Mutating a minibinder against a MoaD/ThiS family protein

The target was a MoaD/ThiS family protein from Euzebya.

Target sequence: MDTPVVTVKLFAALRDAAGTGEVSVAAPTTLPTLLQELSERFGQRFADRLRVAAVMVDGMPTDPESERPVPAGAEVALLPPFAGG

Starting binder sequence: NELLEELLTEDERRFARRLAKRFARNEEEGEAMLRNIAEYIEEAEADIDEADARFLIEFLREFRKKVTSPELRRKATELIRKLEEKLQ

All structures and binding outcomes described here were computed predictions, and none was measured in an experiment.

The first candidate carried F55Y, in helix 3 of the binder, and showed a predicted loss against the starting design, which remained the reference. F55 had packed against target L79 and P80, whereas the tyrosine kept only P80. Tyrosine is phenylalanine with a hydroxyl at the tip of the ring, and that extension may have been hard to fit against this nonpolar patch.

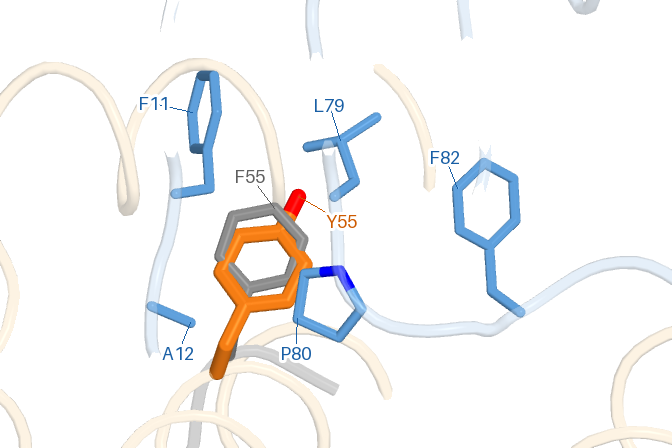
F55Y is shown with the old side chain in gray, the new one in orange, and target F11, A12, L79, P80 and F82 in blue. Only one of the repeated predictions is pictured each time, with dashes for its possible hydrogen bonds; some don't hold up in repeat predictions, and the text doesn't count them.

F15M, in helix 1, gave a predicted gain. Methionine lay against target F11 and L79 just as phenylalanine had, while binder L19 now reached target L79 and binder R22 met target P61. A flexible hydrophobic chain may have let the helix settle more comfortably than a rigid ring did. This candidate became the reference.

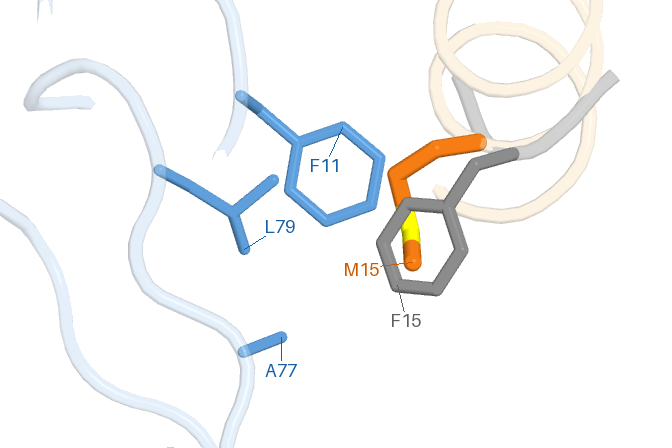
F15M is shown beside target F11, A77 and L79.

With D11E/E12R/D49E, predicted affinity decreased sharply. In helix 1, binder E12 had touched target F11, hydrogen bonded to the backbone of target A12 and formed a salt bridge with target R15. Arginine held no stable contact there. New salt bridges, from binder E11 to target K9 and from binder loop residue E49 to target R45, did not compensate. Putting a positive charge beside target R15 was the likeliest cause, although it was not tested alone.

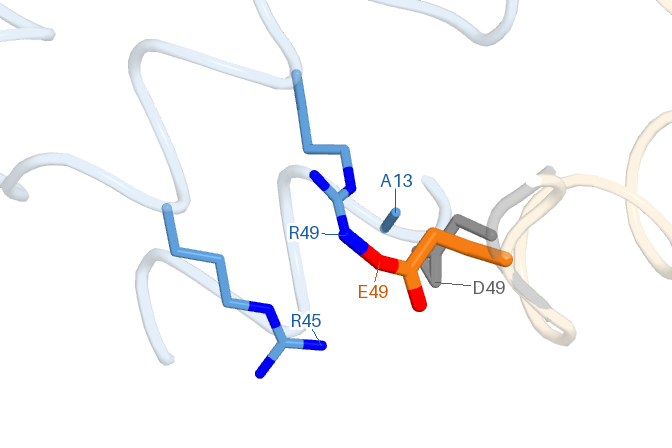
D49E is shown with target A13, R45 and R49.

M15I/D52I produced a large predicted loss, and the binder could no longer be placed reliably on the target. In the reference, D52 of helix 3 had hydrogen bonded to the backbone of target A13 and rested against A13 and P80. An isoleucine side chain cannot make that bond, and at binder position 15 its branched shape might fit less well than methionine. Either mutation could have been responsible.

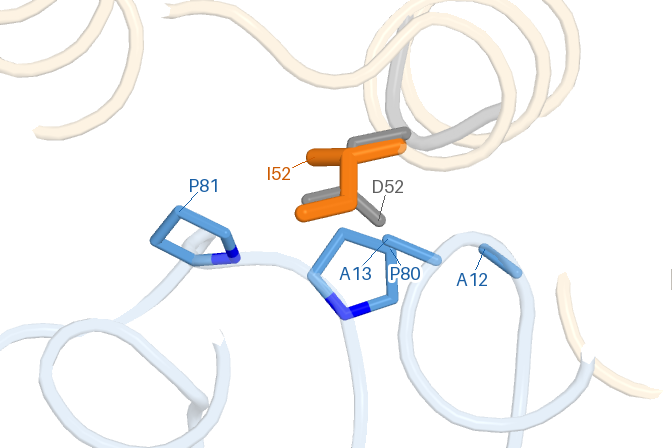
D52I is laid onto the reference pose near target A12, A13, P80 and P81.

R13K/A51S left predicted affinity about the same, and the reference was kept. Binder position 13, in helix 1, made no lasting contact as either residue. In helix 3, S51 preserved the alanine's contact with target A12 and added a hydrogen bond to target D16. Such a bond may bring little net benefit when both partners must give up bonds to water.

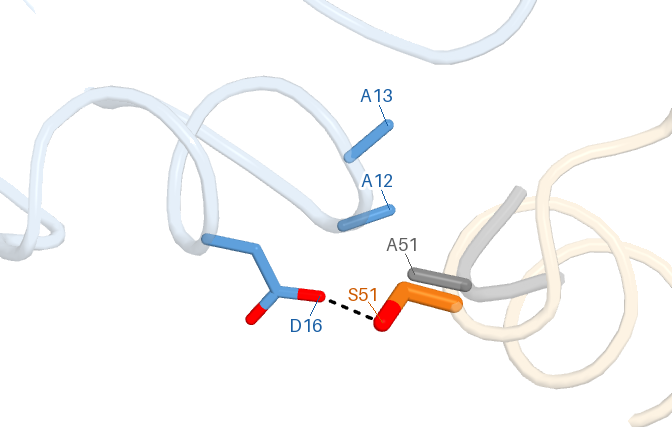
A51S is shown beside target A12, A13 and D16.

Predicted affinity decreased with M15S/Y40N/D49E. The short, polar S15 still touched target F11 but no longer reached L79. In helix 2, N40 gave up the tyrosine's contact with target V52, though it stayed against P81 and hydrogen bonded to its backbone. Binder E49 lacked the salt bridge that aspartate had made with target R49. Reduced hydrophobic packing was a plausible cause, but the effects could not be separated.

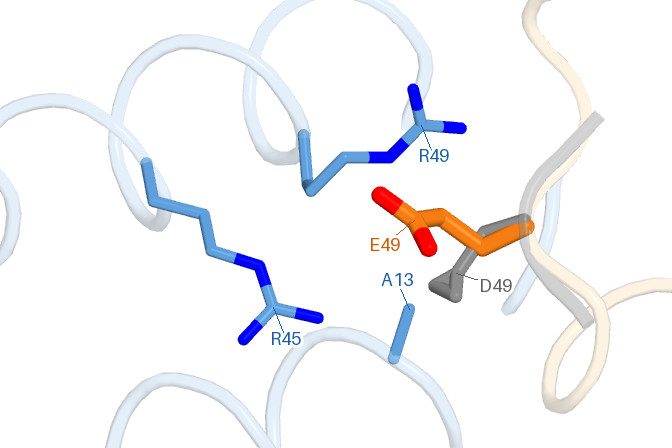
The D49E mutation of this candidate appears with target A13, R45 and R49.

I37V/D52E led to a predicted loss. V37, in helix 2, still met target F82. Binder E52 kept its packing on target A13 and P80 but lost the backbone hydrogen bond, and it formed a salt bridge with target R49 while binder D49 lost its own. Since the charge was unchanged, the acid's length may have mattered at position 52, though the smaller valine could also have contributed.

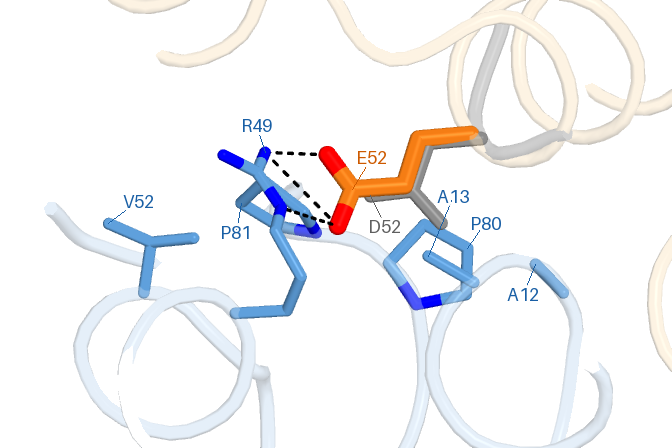
D52E is shown among target A12, A13, R49, V52, P80 and P81.

For E12Y/R22M/D52V, the predicted loss was large. No dependable model of the complex emerged, so only the former contacts could be read. Binder E12 and D52 had hydrogen bonded to the backbone of neighboring target residues, A12 and A13, and R22 in helix 1 had leaned on target P61. Removing both acids probably took away interactions that oriented the binder, with the share of R22M unresolved.

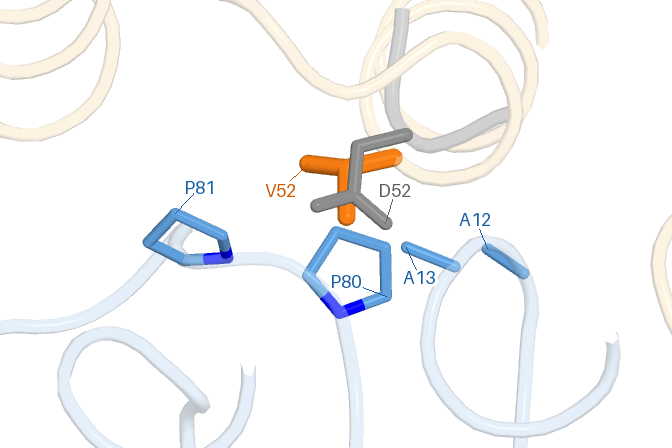
D52V is superimposed on the reference pose beside target A12, A13, P80 and P81.

The helix 3 pair A51G/F55L decreased predicted affinity. Without a methyl group, G51 only grazed target A12, while L55 kept target P80 and exchanged L79 for A12. Both side chains had become smaller, and glycine also tends to destabilize helices, so a looser fit along helix 3 was a reasonable inference.

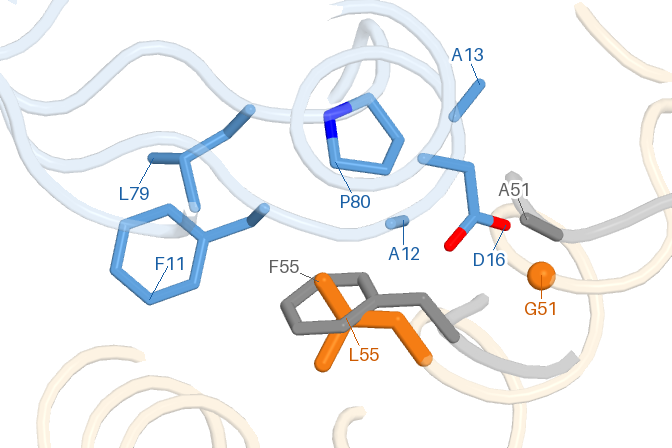
A51G and F55L are shown with target F11, A12, A13, D16, L79 and P80.

D49E alone made no appreciable difference to predicted affinity and was not adopted. The longer acid kept the binder loop's contacts with target A13 and R49, including the salt bridge, and added a bridge to target R45. The cost of ordering flexible, well-hydrated side chains may have canceled the extra attraction.

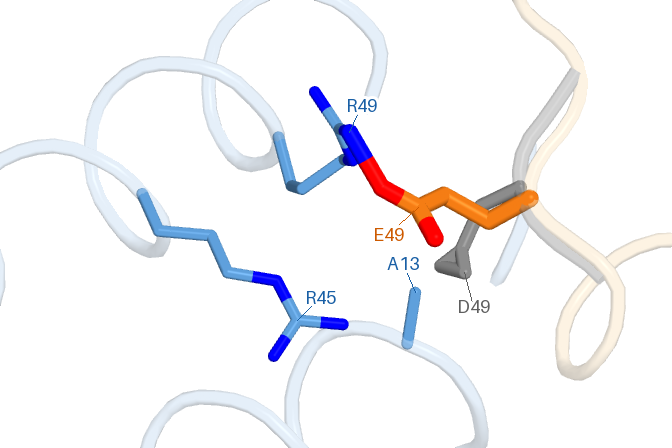
The single mutation D49E is shown near target A13, R45 and R49.

Predicted affinity increased with L19V/D49E/F55H. In helix 1, V19 retained target F82 but let go of M56 and L79, and nearby binder F23 gained a contact with target P61. Binder E49 kept the same partners as aspartate. H55 stayed on target P80 and touched F11 and A12 in place of L79. The smaller valine may have allowed the helices to seat differently, but the contacts did not single out a cause. All three mutations passed into the new reference.

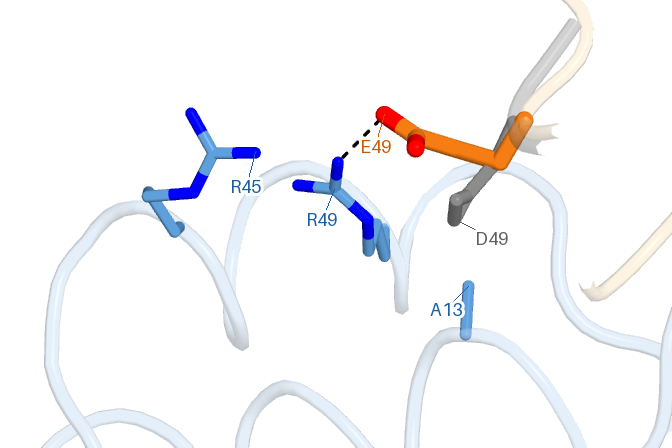
D49E, from L19V/D49E/F55H, is drawn with target A13, R45 and R49.

D11I/A51I brought a large predicted loss. Binder position 11 still only brushed target F11, position 51 still lay against target A12 and A13, and binder N36 lost its contact with target A83. These small differences did not explain the size of the loss. Isoleucine may have been too bulky for position 51, or the acid at position 11 may have mattered more than its contacts suggested.

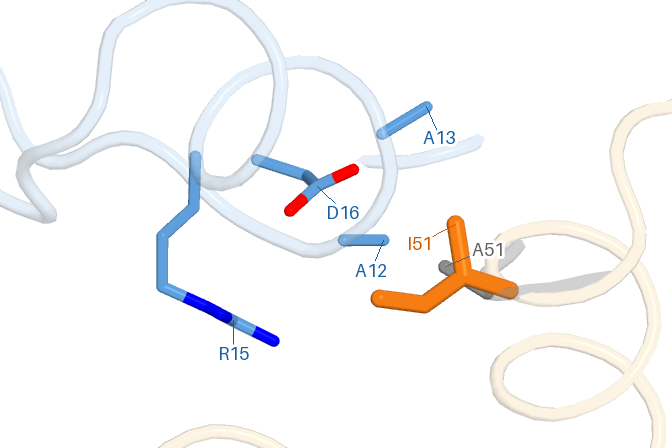
A51I is shown beside target A12, A13, R15 and D16.

Y40I/F59M yielded a predicted gain. I40 kept target P81 while losing V52. In helix 3, F59 had made no persistent contact, but methionine reached target P80 and F82. A pliable nonpolar chain is well suited to fitting against proline and phenylalanine rings, which offered one explanation, although neither mutation was tried alone. Both were carried forward in the reference.

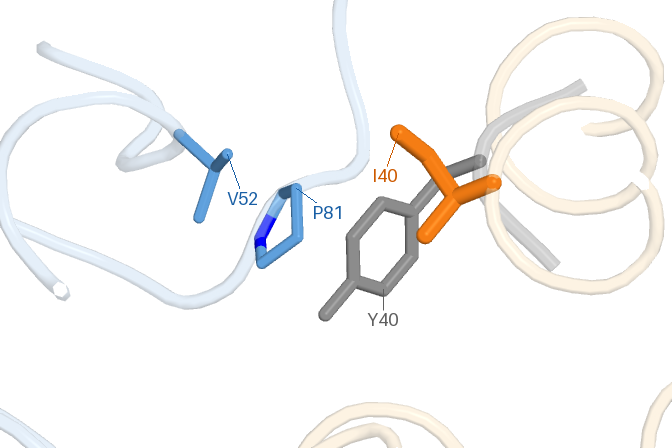
Y40I is shown with target V52 and P81.

Predicted affinity decreased steeply with A51S/L56Y/M59L, and the binder's placement became uncertain. Binder L56 and M59, about a turn apart in helix 3, had both packed against target P80 and F82. Because A51S had been tolerated earlier, suspicion fell on the other mutations: tyrosine may have crowded this patch, and branched leucine may have lacked methionine's reach.

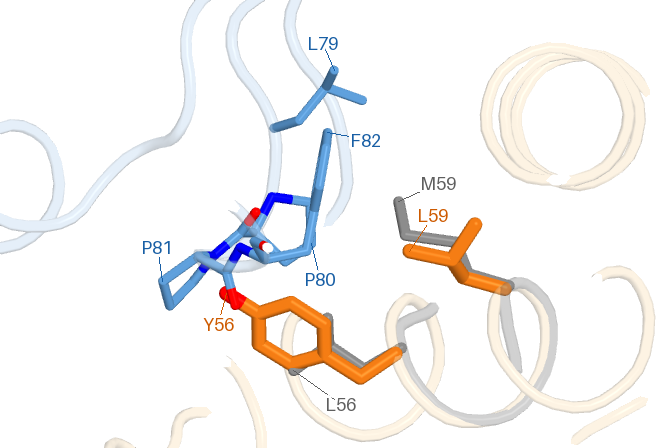
L56Y and M59L are laid onto the reference pose beside target L79, P80, P81 and F82.

F23M/E49Q/D52N resulted in a large predicted loss, with no trustworthy bound arrangement. In the reference, binder F23 had contacted target P61 and F82, E49 had lain against target A13 and R49, and D52 had bonded to the target backbone at A13. The candidate removed an aromatic ring and neutralized two acids near a positively charged part of the target, and any of these changes could have contributed.

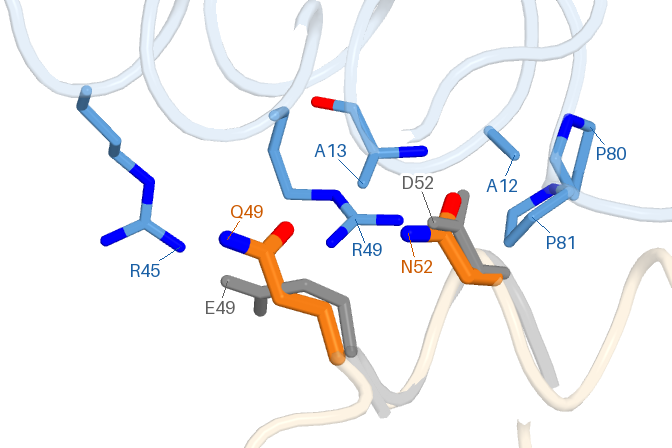
E49Q and D52N are overlaid on the reference pose with target A12, A13, R45, R49, P80 and P81.

R22M on its own caused a large predicted loss. Methionine touched target P61 as arginine had, but in helix 3, H55 lost target A12 and M59 lost target P80 and F82. The local contact therefore did not account for the result. The long, charged arginine may have helped hold the binder in an orientation that let helix 3 pack fully.

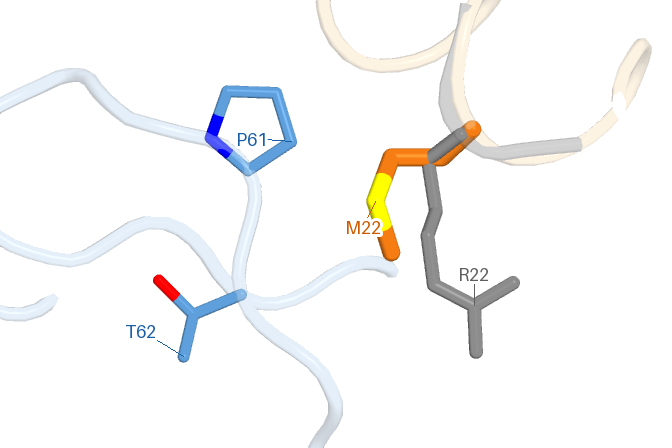
R22M is shown near target P61 and T62, with the reference binder laid onto the candidate's pose.

After the reversion H55F, predicted affinity was essentially unchanged, and the reference kept histidine. Phenylalanine retained target P80 and regained L79 at the expense of F11 and A12, while binder M59 lost target P80 and F82. The two rings appeared to be comparable solutions, which suggested that histidine alone had not driven the predicted gain of L19V/D49E/F55H.

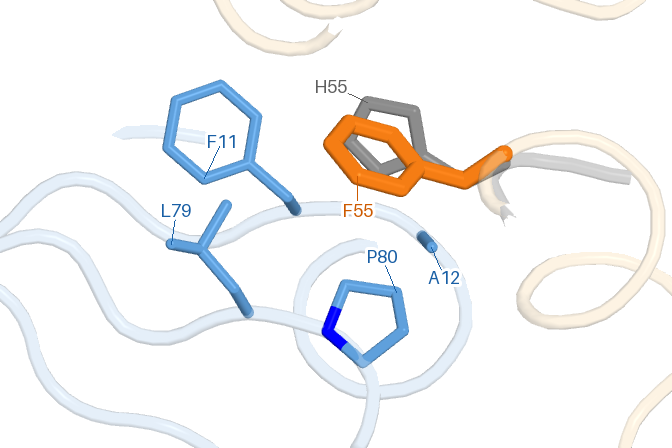
H55F is shown among target F11, A12, L79 and P80.

A51S/D52N greatly decreased predicted affinity, and the complex could not be modelled with confidence. Binder A51 had rested on target A12, beside the bond from binder D52 to the backbone of target A13. Serine had been tolerated in an earlier reference, which pointed to D52N. Asparagine is close to aspartate in size, but it is uncharged and a weaker hydrogen bond acceptor, so the site probably depended on the carboxylate itself.

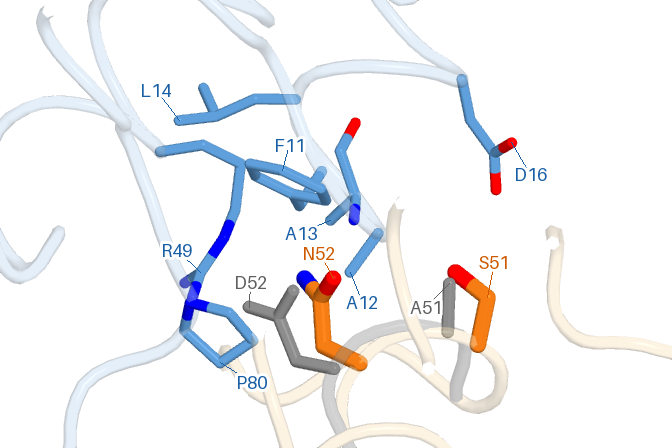
A51S and D52N are placed on the reference pose, with target residues including A12, A13, D16, R49 and P80.

The best design overall was the reference established by Y40I/F59M, which differed from the start by F15M/L19V/Y40I/D49E/F55H/F59M. It showed a large predicted gain over the starting design, and its interface was modelled with confidence.

Final binder sequence: NELLEELLTEDERRMARRVAKRFARNEEEGEAMLRNIAEIIEEAEADIEEADARHLIEMLREFRKKVTSPELRRKATELIRKLEEKLQ

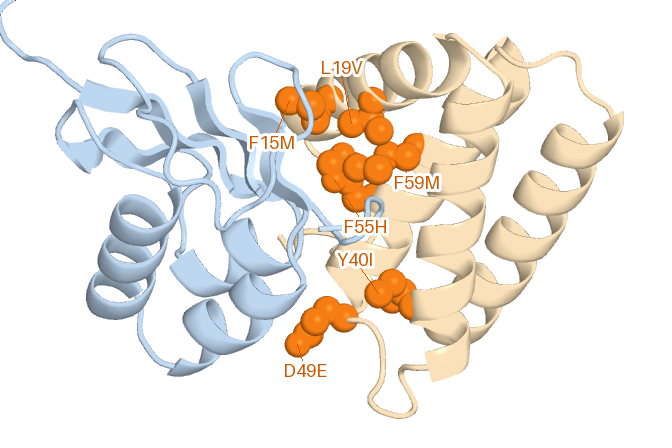
The final complex is shown with the target in pale blue, the binder in pale orange, and side chains that differ from the start as orange spheres.

The predictions favored a binder that combined precisely placed acids with a broad, mostly nonpolar surface. Binder E12 bonded to the backbone of target A12 and paired with target R15, while binder D52 bonded to the backbone of target A13. Every candidate that replaced either acid showed a predicted loss, even with glutamate or asparagine at position 52, although other mutations were always present. The nonpolar surface covered target F11 and the stretch from L79 to F82. Binder M15 met target F11 and L79, binder I40 met P81, binder V19, F23, M33 and I37 gathered around F82, and binder L56 and M59 spanned P80 and F82.

Within the binder, the predictions preferred flexible methionine at position 15, arginine over methionine at 22, a small alanine or serine at 51, and histidine or phenylalanine at 55. V19, I40 and M59 were supported only as parts of combinations. Tyrosine at 55 was disfavored, as were combinations containing tyrosine at 56, glycine or isoleucine at 51, or a reversed charge at 12. Extra polar contacts with target D16 or R45 brought no clear predicted gain, so the favored course was to keep binder E12, R22 and D52 and refine the fit of the nonpolar side chains around them.